Student: The target is a cupin domain-containing protein from Myxococcia: MADGGSDKPGESRGALGPIATKVLYEDERVRIWDQLIEPGETTGPHHHALPYALVTVEGAPLDVIPVEGFPMMHGSETLSVDLPDRTASVLEAGSYEDARNTGDRPYRAILVEFKQAAQADA

The starting nanobody, numbered sequentially, is: QVQLVQSGGGLVQAGGSLRLSCAASVRISVNMPMGWYRQAPGKQRELVADIETEFMKVYADSGKGRFTISRDNAKNTVYLQMNRLKPEDTAVYYCHARDAPNSDKGAWGQGTQVTVSS

Predicted starting complex, target first:
Amino acid sequence: MADGGSDKPGESRGALGPIATKVLYEDERVRIWDQLIEPGETTGPHHHALPYALVTVEGAPLDVIPVEGFPMMHGSETLSVDLPDRTASVLEAGSYEDARNTGDRPYRAILVEFKQAAQADA
Amino acid sequence: QVQLVQSGGGLVQAGGSLRLSCAASVRISVNMPMGWYRQAPGKQRELVADIETEFMKVYADSGKGRFTISRDNAKNTVYLQMNRLKPEDTAVYYCHARDAPNSDKGAWGQGTQVTVSS
């Protein structure tokens, strides 16, 4: 293995973390997450590898932030998103992003990732 | 195929306002994402504002606090209200409708020139 520890100080390896805070339930069809982002905090960089439902329980303004070296769905700049309480959206897989709570109160959501069964029912 | 017809735009002095409209040729779902992009000479087309789902509005930093996107489902029309316009807002503005949230596939409007004089 080549020494991938670049000689350039401060270069990030682009580590990706989980899409949300805590897995609440998982089986072969779905993975359901609790998400909490405190004011001023971020999710951390992550990738939505599966299509998912985003159910906002307690909304907040969020900045959706590009992950360096990876595509975001709307180009390469930070976007502002307002997510009202008790709303739901279904989103396609693919985005690499970070998200920061720019509001005054905690942001809470439920995310439901949709898995495809490896063996579809006949 | 959805066809998008834009109207509005034109020449306005800095500090002024404009409202852009984009009408779809067919009835569109409240969850079909629609939004506005712009392209200034020598620059890449960039997002301005988007209604990603009925309840999820997205704004680029460039117009945050000055621009408001809205949709009138009865008229199959999306609007961009642009207030406190600056010369750097000068661009061709394009309406875009997409097949699904997080998708970049879809249809574009013909473009509307906005020119903000100092």

All structures and outcomes here are computed predictions, with no experiment to confirm them.

What does T53L do? The binder's Thr53, in CDR2, rests against target Ser89 and hydrogen-bonds to it.

Tutor: It is predicted to be strongly deleterious, leaving no reliable binding mode. Leucine lacks the hydroxyl and takes more room, and either could matter.

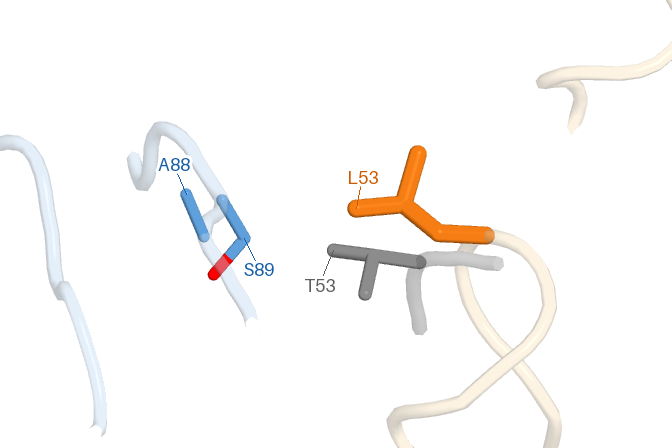
Binder mutation T53L near target Ala88 and Ser89, with the old side chain gray, the new one orange and target residues blue. Only one of the repeated predictions is pictured each time, with dashes for its possible hydrogen bonds; only those that persist from model to model count as bonds in the text.

Student: And R98A? Arg98, in CDR3, only grazes target His74.

Tutor: The prediction is neutral. Alanine makes no lasting contact, so the arginine probably contributes little at this stage. The parent sequence, our best so far, stays unchanged.

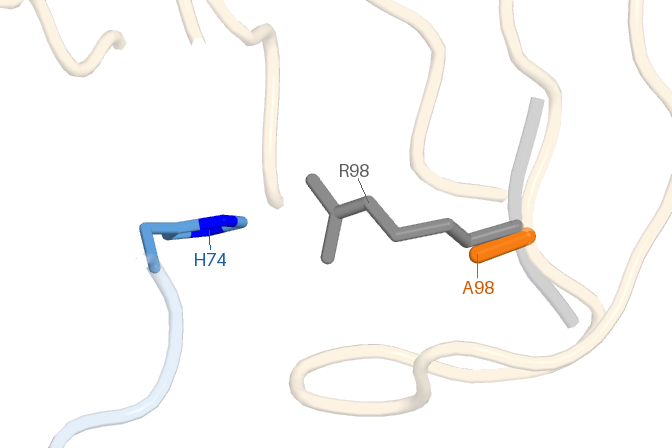
R98A beside target His74.

Student: The next candidate combines K57P and V58T in CDR2. Lys57 pairs its backbone with target Asp82, and Val58 lies against target Leu79 and Val81.

Tutor: It comes out far behind in the prediction, with no dependable placement. Proline has no backbone NH for strand pairing, and threonine brings polarity to a greasy patch, but the blame cannot be divided.

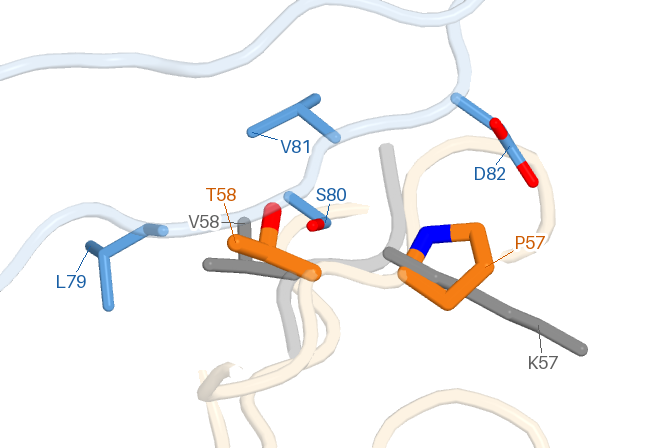
K57P and V58T with target Leu79, Ser80, Val81 and Asp82.

Student: What about P101L? Pro101, in CDR3, brushes target Glu92.

Tutor: That is expected to help, and it joins the parent sequence. Leu101 settles against target Val90, while binder Phe55 gains contact with target Pro84. The longer side chain likely reaches nonpolar surface that proline misses.

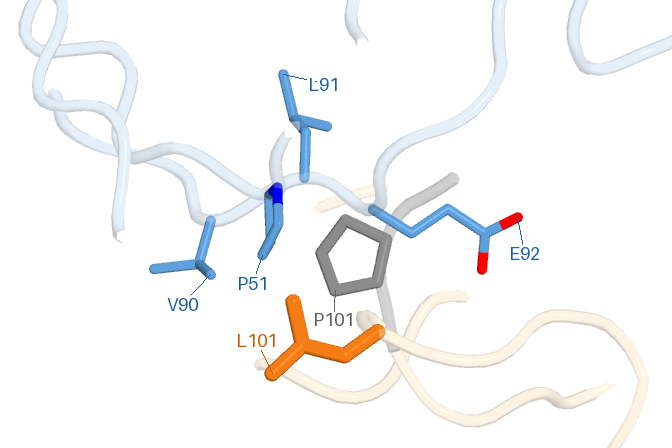
P101L among target Pro51, Val90, Leu91 and Glu92.

Student: How does Y59N fare? Tyr59, in CDR2, shares a backbone hydrogen bond with target Ser80.

Tutor: It is expected to hurt badly, and no trustworthy complex emerges. Asparagine could make the same backbone bond, so that contact doesn't explain it. Perhaps the ring supports the binder's own strand.

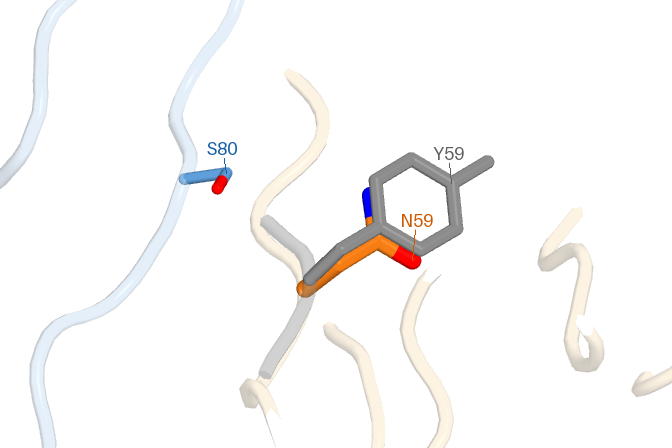
Y59N beside target Ser80.

Student: Then there is E52L in CDR2. Glu52 hydrogen-bonds to target His74 and touches target Leu91.

Tutor: This is predicted to be highly beneficial and is carried forward. Leu52 keeps the Leu91 contact and gives up the hydrogen bond. Some contacts elsewhere go, including binder Asp50 with His74, but framework Glu46 now meets target Gly75 and hydrogen-bonds to Ser76. Burying leucine beside Leu91 probably costs less than burying a charge.

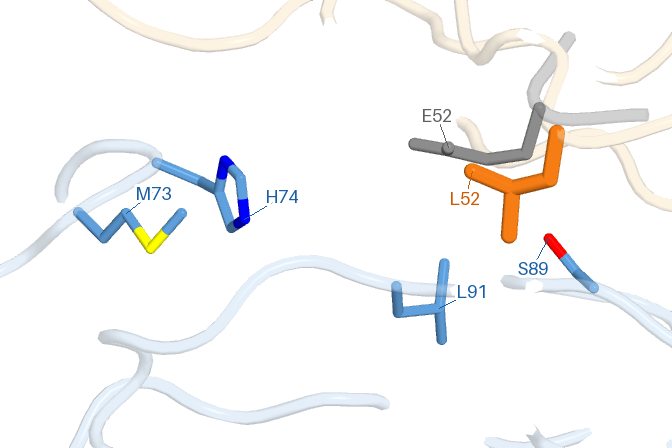
E52L with target Met73, His74, Ser89 and Leu91.

Student: What of Y59A with A100L? Tyr59 has its backbone bond to target Ser80, and Ala100, in CDR3, nestles against target Val90, Leu91 and Glu92.

Tutor: The pair is predicted to be very deleterious, with no convincing docking. Losing the ring or crowding position 100 could each be responsible.

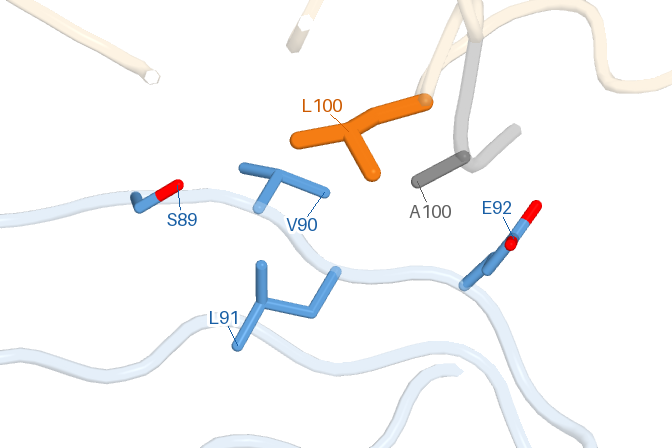
The A100L site with target Ser89, Val90, Leu91 and Glu92.

Student: And T53I? In the current parent sequence, Thr53 touches target Ser89 without a hydrogen bond.

Tutor: The prediction puts it far behind, without a settled binding mode. Isoleucine keeps threonine's branching yet fares poorly like leucine, suggesting that this spot needs something small or polar.

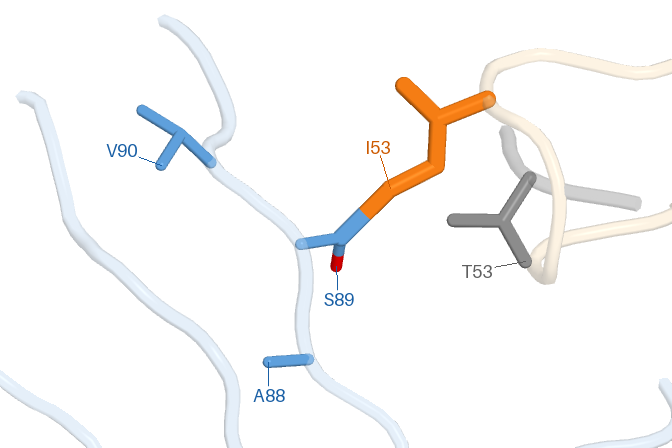
T53I near target Ala88, Ser89 and Val90.

Student: What happens with P33L? Pro33, in CDR1, makes only glancing contact with target Val90.

Tutor: It is expected to hurt severely, and the binder finds no reliable position. So faint a contact hardly accounts for that; proline may be shaping the loop.

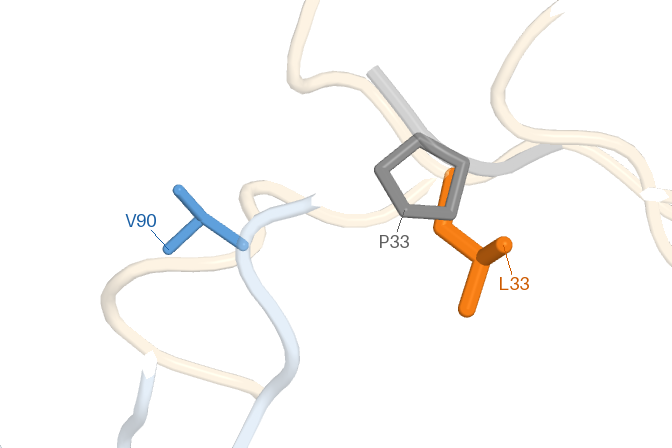
P33L beside target Val90.

Student: And P33R, replacing the same proline at the edge of Val90?

Tutor: Arginine also comes out far behind in the prediction. It forms a salt bridge with target Glu92, but binder Met56 loses target Thr87 and Ala88, and binder Glu46 no longer nestles against Ser76. Both replacements fit a need for proline's compact, rigid shape.

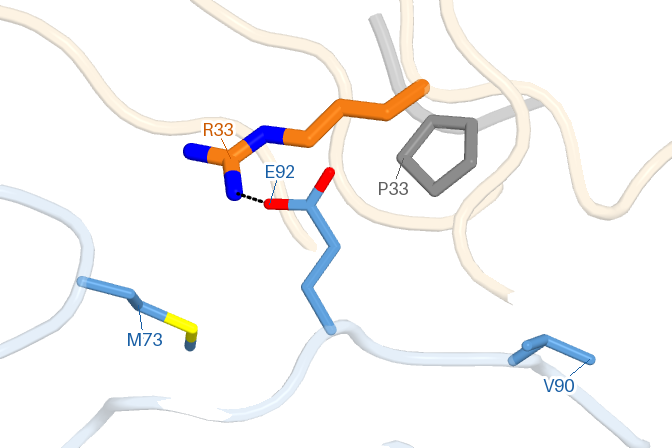
P33R with target Met73, Val90 and Glu92.

Student: What does A100Q do to the spot where Ala100 meets target Val90, Leu91 and Glu92?

Tutor: It is predicted to be strongly deleterious, giving no credible arrangement. A long polar side chain is probably too much for a snug, partly nonpolar site.

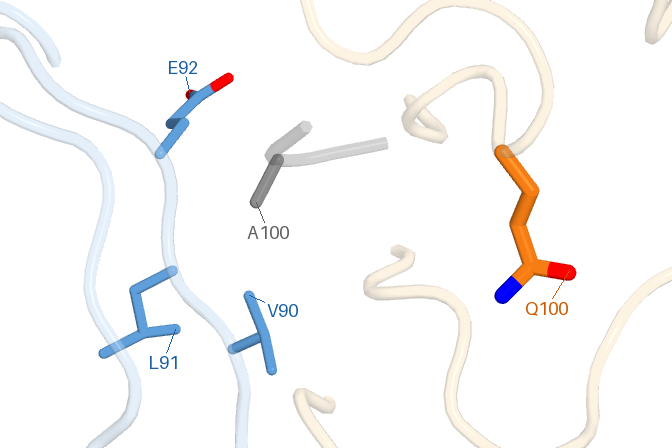
A100Q against target Val90, Leu91 and Glu92.

Student: Next are V58A and Y59G together. Val58 covers target Leu79 and Val81, while Tyr59 pairs with target Ser80.

Tutor: They are expected to hurt greatly. The binder docks differently, with Ala58 on target His74 and Leu79 and Gly59 making no stable contact. Less hydrophobic bulk and a floppier backbone may both undermine the strand pairing.

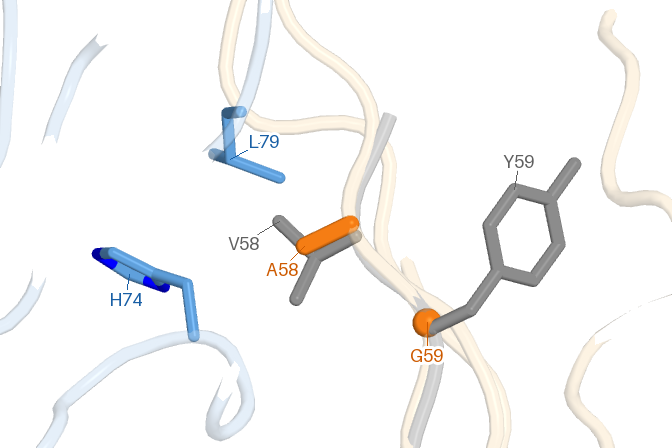
V58A and Y59G with target His74 and Leu79.

Student: How about M56I with A100S? Met56, in CDR2, touches target Leu83, Thr87 and Ala88, and Ala100 sits on the target's Val90 to Glu92 stretch.

Tutor: This candidate comes out behind in the prediction. The binder moves: Ile56 meets target Leu83, Ser89 and Leu91, and Ser100 merely skims Glu92. Hydrogen bonds appear from binder Asp50 and Thr53, but Glu46 loses its hold on target Gly75 and Ser76. Either mutation might drive the movement.

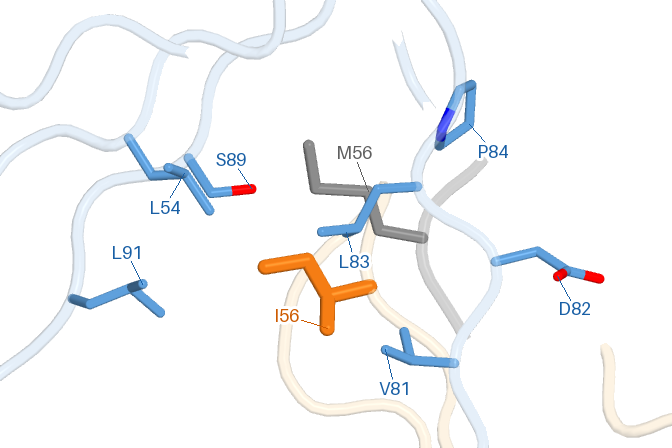
The M56I site with target residues including Leu83, Ser89 and Leu91.

Student: And M56I with A100P, starting from those same Met56 and Ala100 contacts?

Tutor: That combination is predicted to be beneficial and becomes the parent sequence. Ile56 touches only target Leu83, while Pro100 keeps all of alanine's partners. With Ile56 present, proline therefore outperforms serine, perhaps by stiffening CDR3 while staying compact and nonpolar. Whether Ile56 itself helps remains unknown.

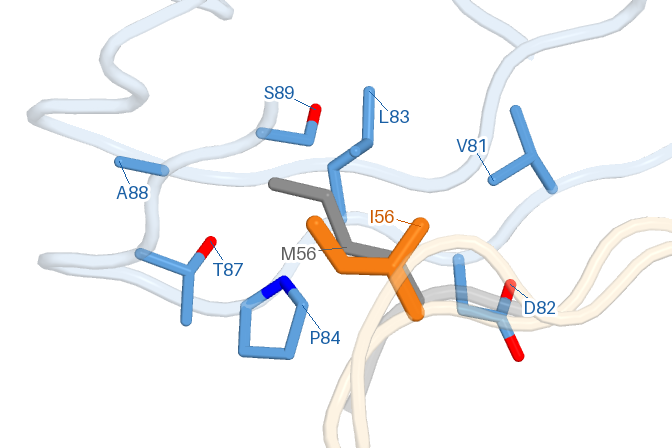
The M56I site with target residues including Leu83, Thr87 and Ala88.

Student: What about L101N? Leu101 now lies against target Pro51, Val90 and Phe114.

Tutor: It is expected to hurt considerably. Asn101 holds no steady partner, and the binder slides, gaining CDR2 contacts with target Ser89 and Leu91 but losing Glu46's bonds to Ser76. The residues are similar in size, so this patch likely wants leucine's hydrophobicity.

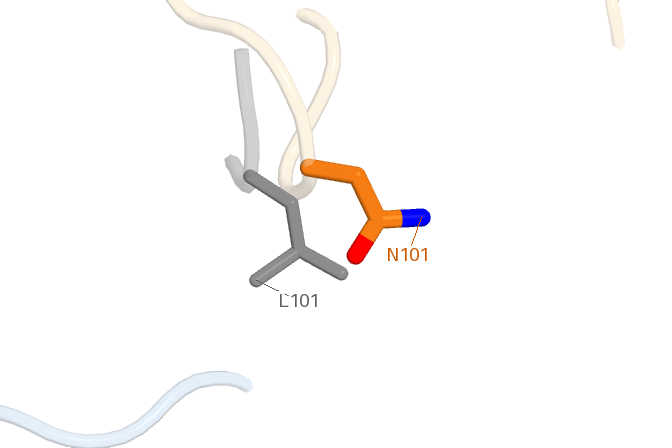
Close-up of binder mutation L101N.

Student: And V58T alone, where Val58 touches target Leu79 and Val81?

Tutor: In the prediction it falls far behind. The binder repositions, Thr58 trades Val81 for target His74, and framework Tyr37 loses its hydrogen bond to that histidine, despite new contacts elsewhere. Threonine has nearly valine's shape, which points to the hydroxyl as the problem.

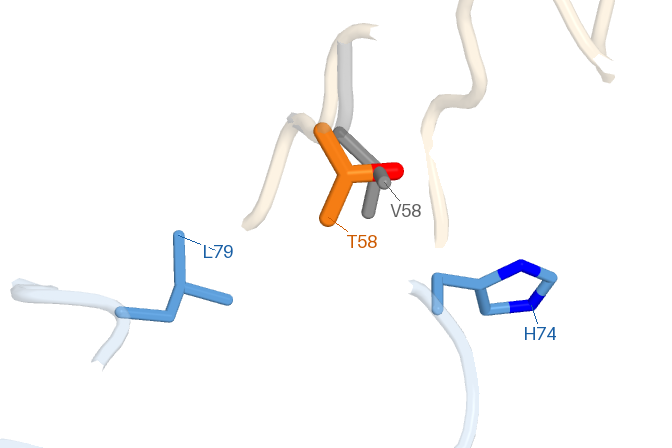
V58T with target His74 and Leu79.

Student: What does I56P do? Ile56 leans on target Leu83.

Tutor: It is predicted to be deleterious. Pro56 touches both Val81 and Leu83 on the target, but binder Thr53 loses Ser89 and Phe55 loses Thr87. Proline may bend CDR2 enough to pull those neighbors away.

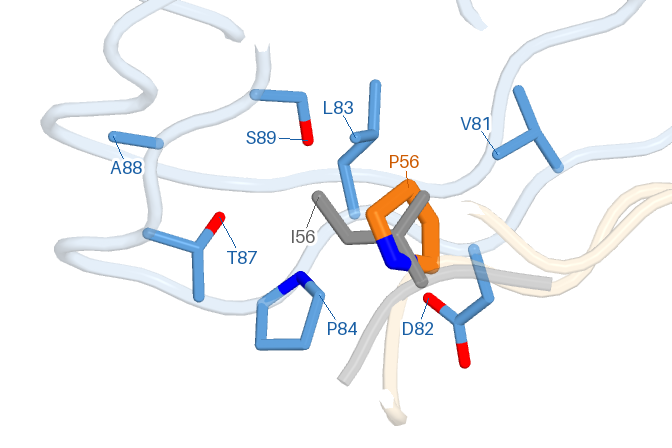
I56P with target residues including Val81, Leu83, Thr87 and Ser89.

Student: And T53M with P100K? Thr53 touches target Ser89, and Pro100 touches target Val90, Leu91 and Glu92.

Tutor: They come out far behind in the prediction, with no well-defined complex. Both lengthen side chains at apparently tight sites, though neither can be singled out.

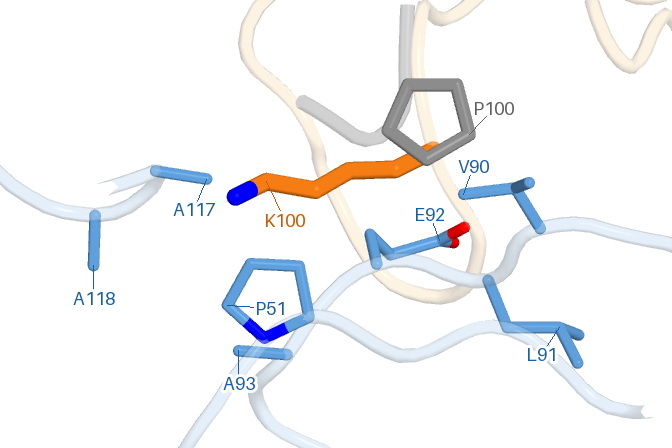
The P100K site with target residues including Val90, Leu91 and Glu92.

Student: Which design is best overall?

Tutor: The one carrying E52L, M56I, A100P and P101L, which is predicted to be far ahead of the start and has a confidently modelled interface: QVQLVQSGGGLVQAGGSLRLSCAASVRISVNMPMGWYRQAPGKQRELVADILTEFIKVYADSGKGRFTISRDNAKNTVYLQMNRLKPEDTAVYYCHARDPLNSDKGAWGQGTQVTVSS

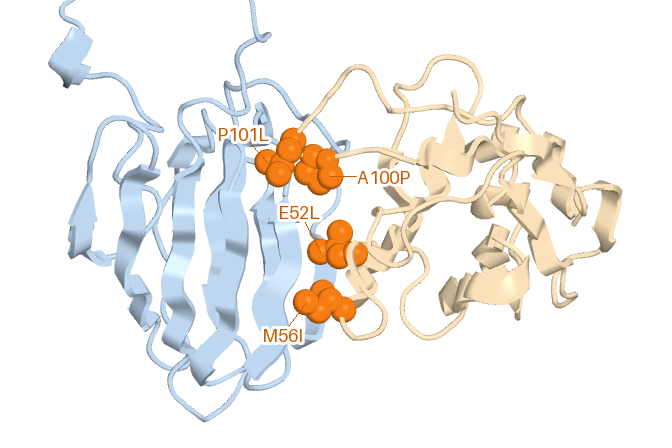
The final complex, with the target pale blue, the binder pale orange and the side chains that differ from the start as orange spheres.

Student: So what does this target want from a binder?

Tutor: The predictions favor CDR2 running along the target's Leu79 to Leu83 strand, with hydrophobic Val58 over Leu79 and Val81, and Tyr59 pairing with Ser80. They favor leucine over glutamate at binder position 52 and keeping the small Thr53 beside target Ser89. In CDR3, they favor compact alanine or proline at 100 against target Val90 to Glu92, and leucine at 101 on target Pro51, Val90 and Phe114.

The framework contributes too: Tyr37 and Leu47 hold target His74, Glu46 bonds to Ser76, and Asp61, Ser62 and Lys64 engage target Thr78, Glu77 and Ser80. Binder Arg98 ends up in a salt bridge with target Glu92, whose value is untested.

The predictions argue against bulk at binder positions 53 and 100, polar residues at 58 and 101, proline at 56, and replacing Pro33 or Tyr59, even when a new salt bridge or hydrogen bond appears.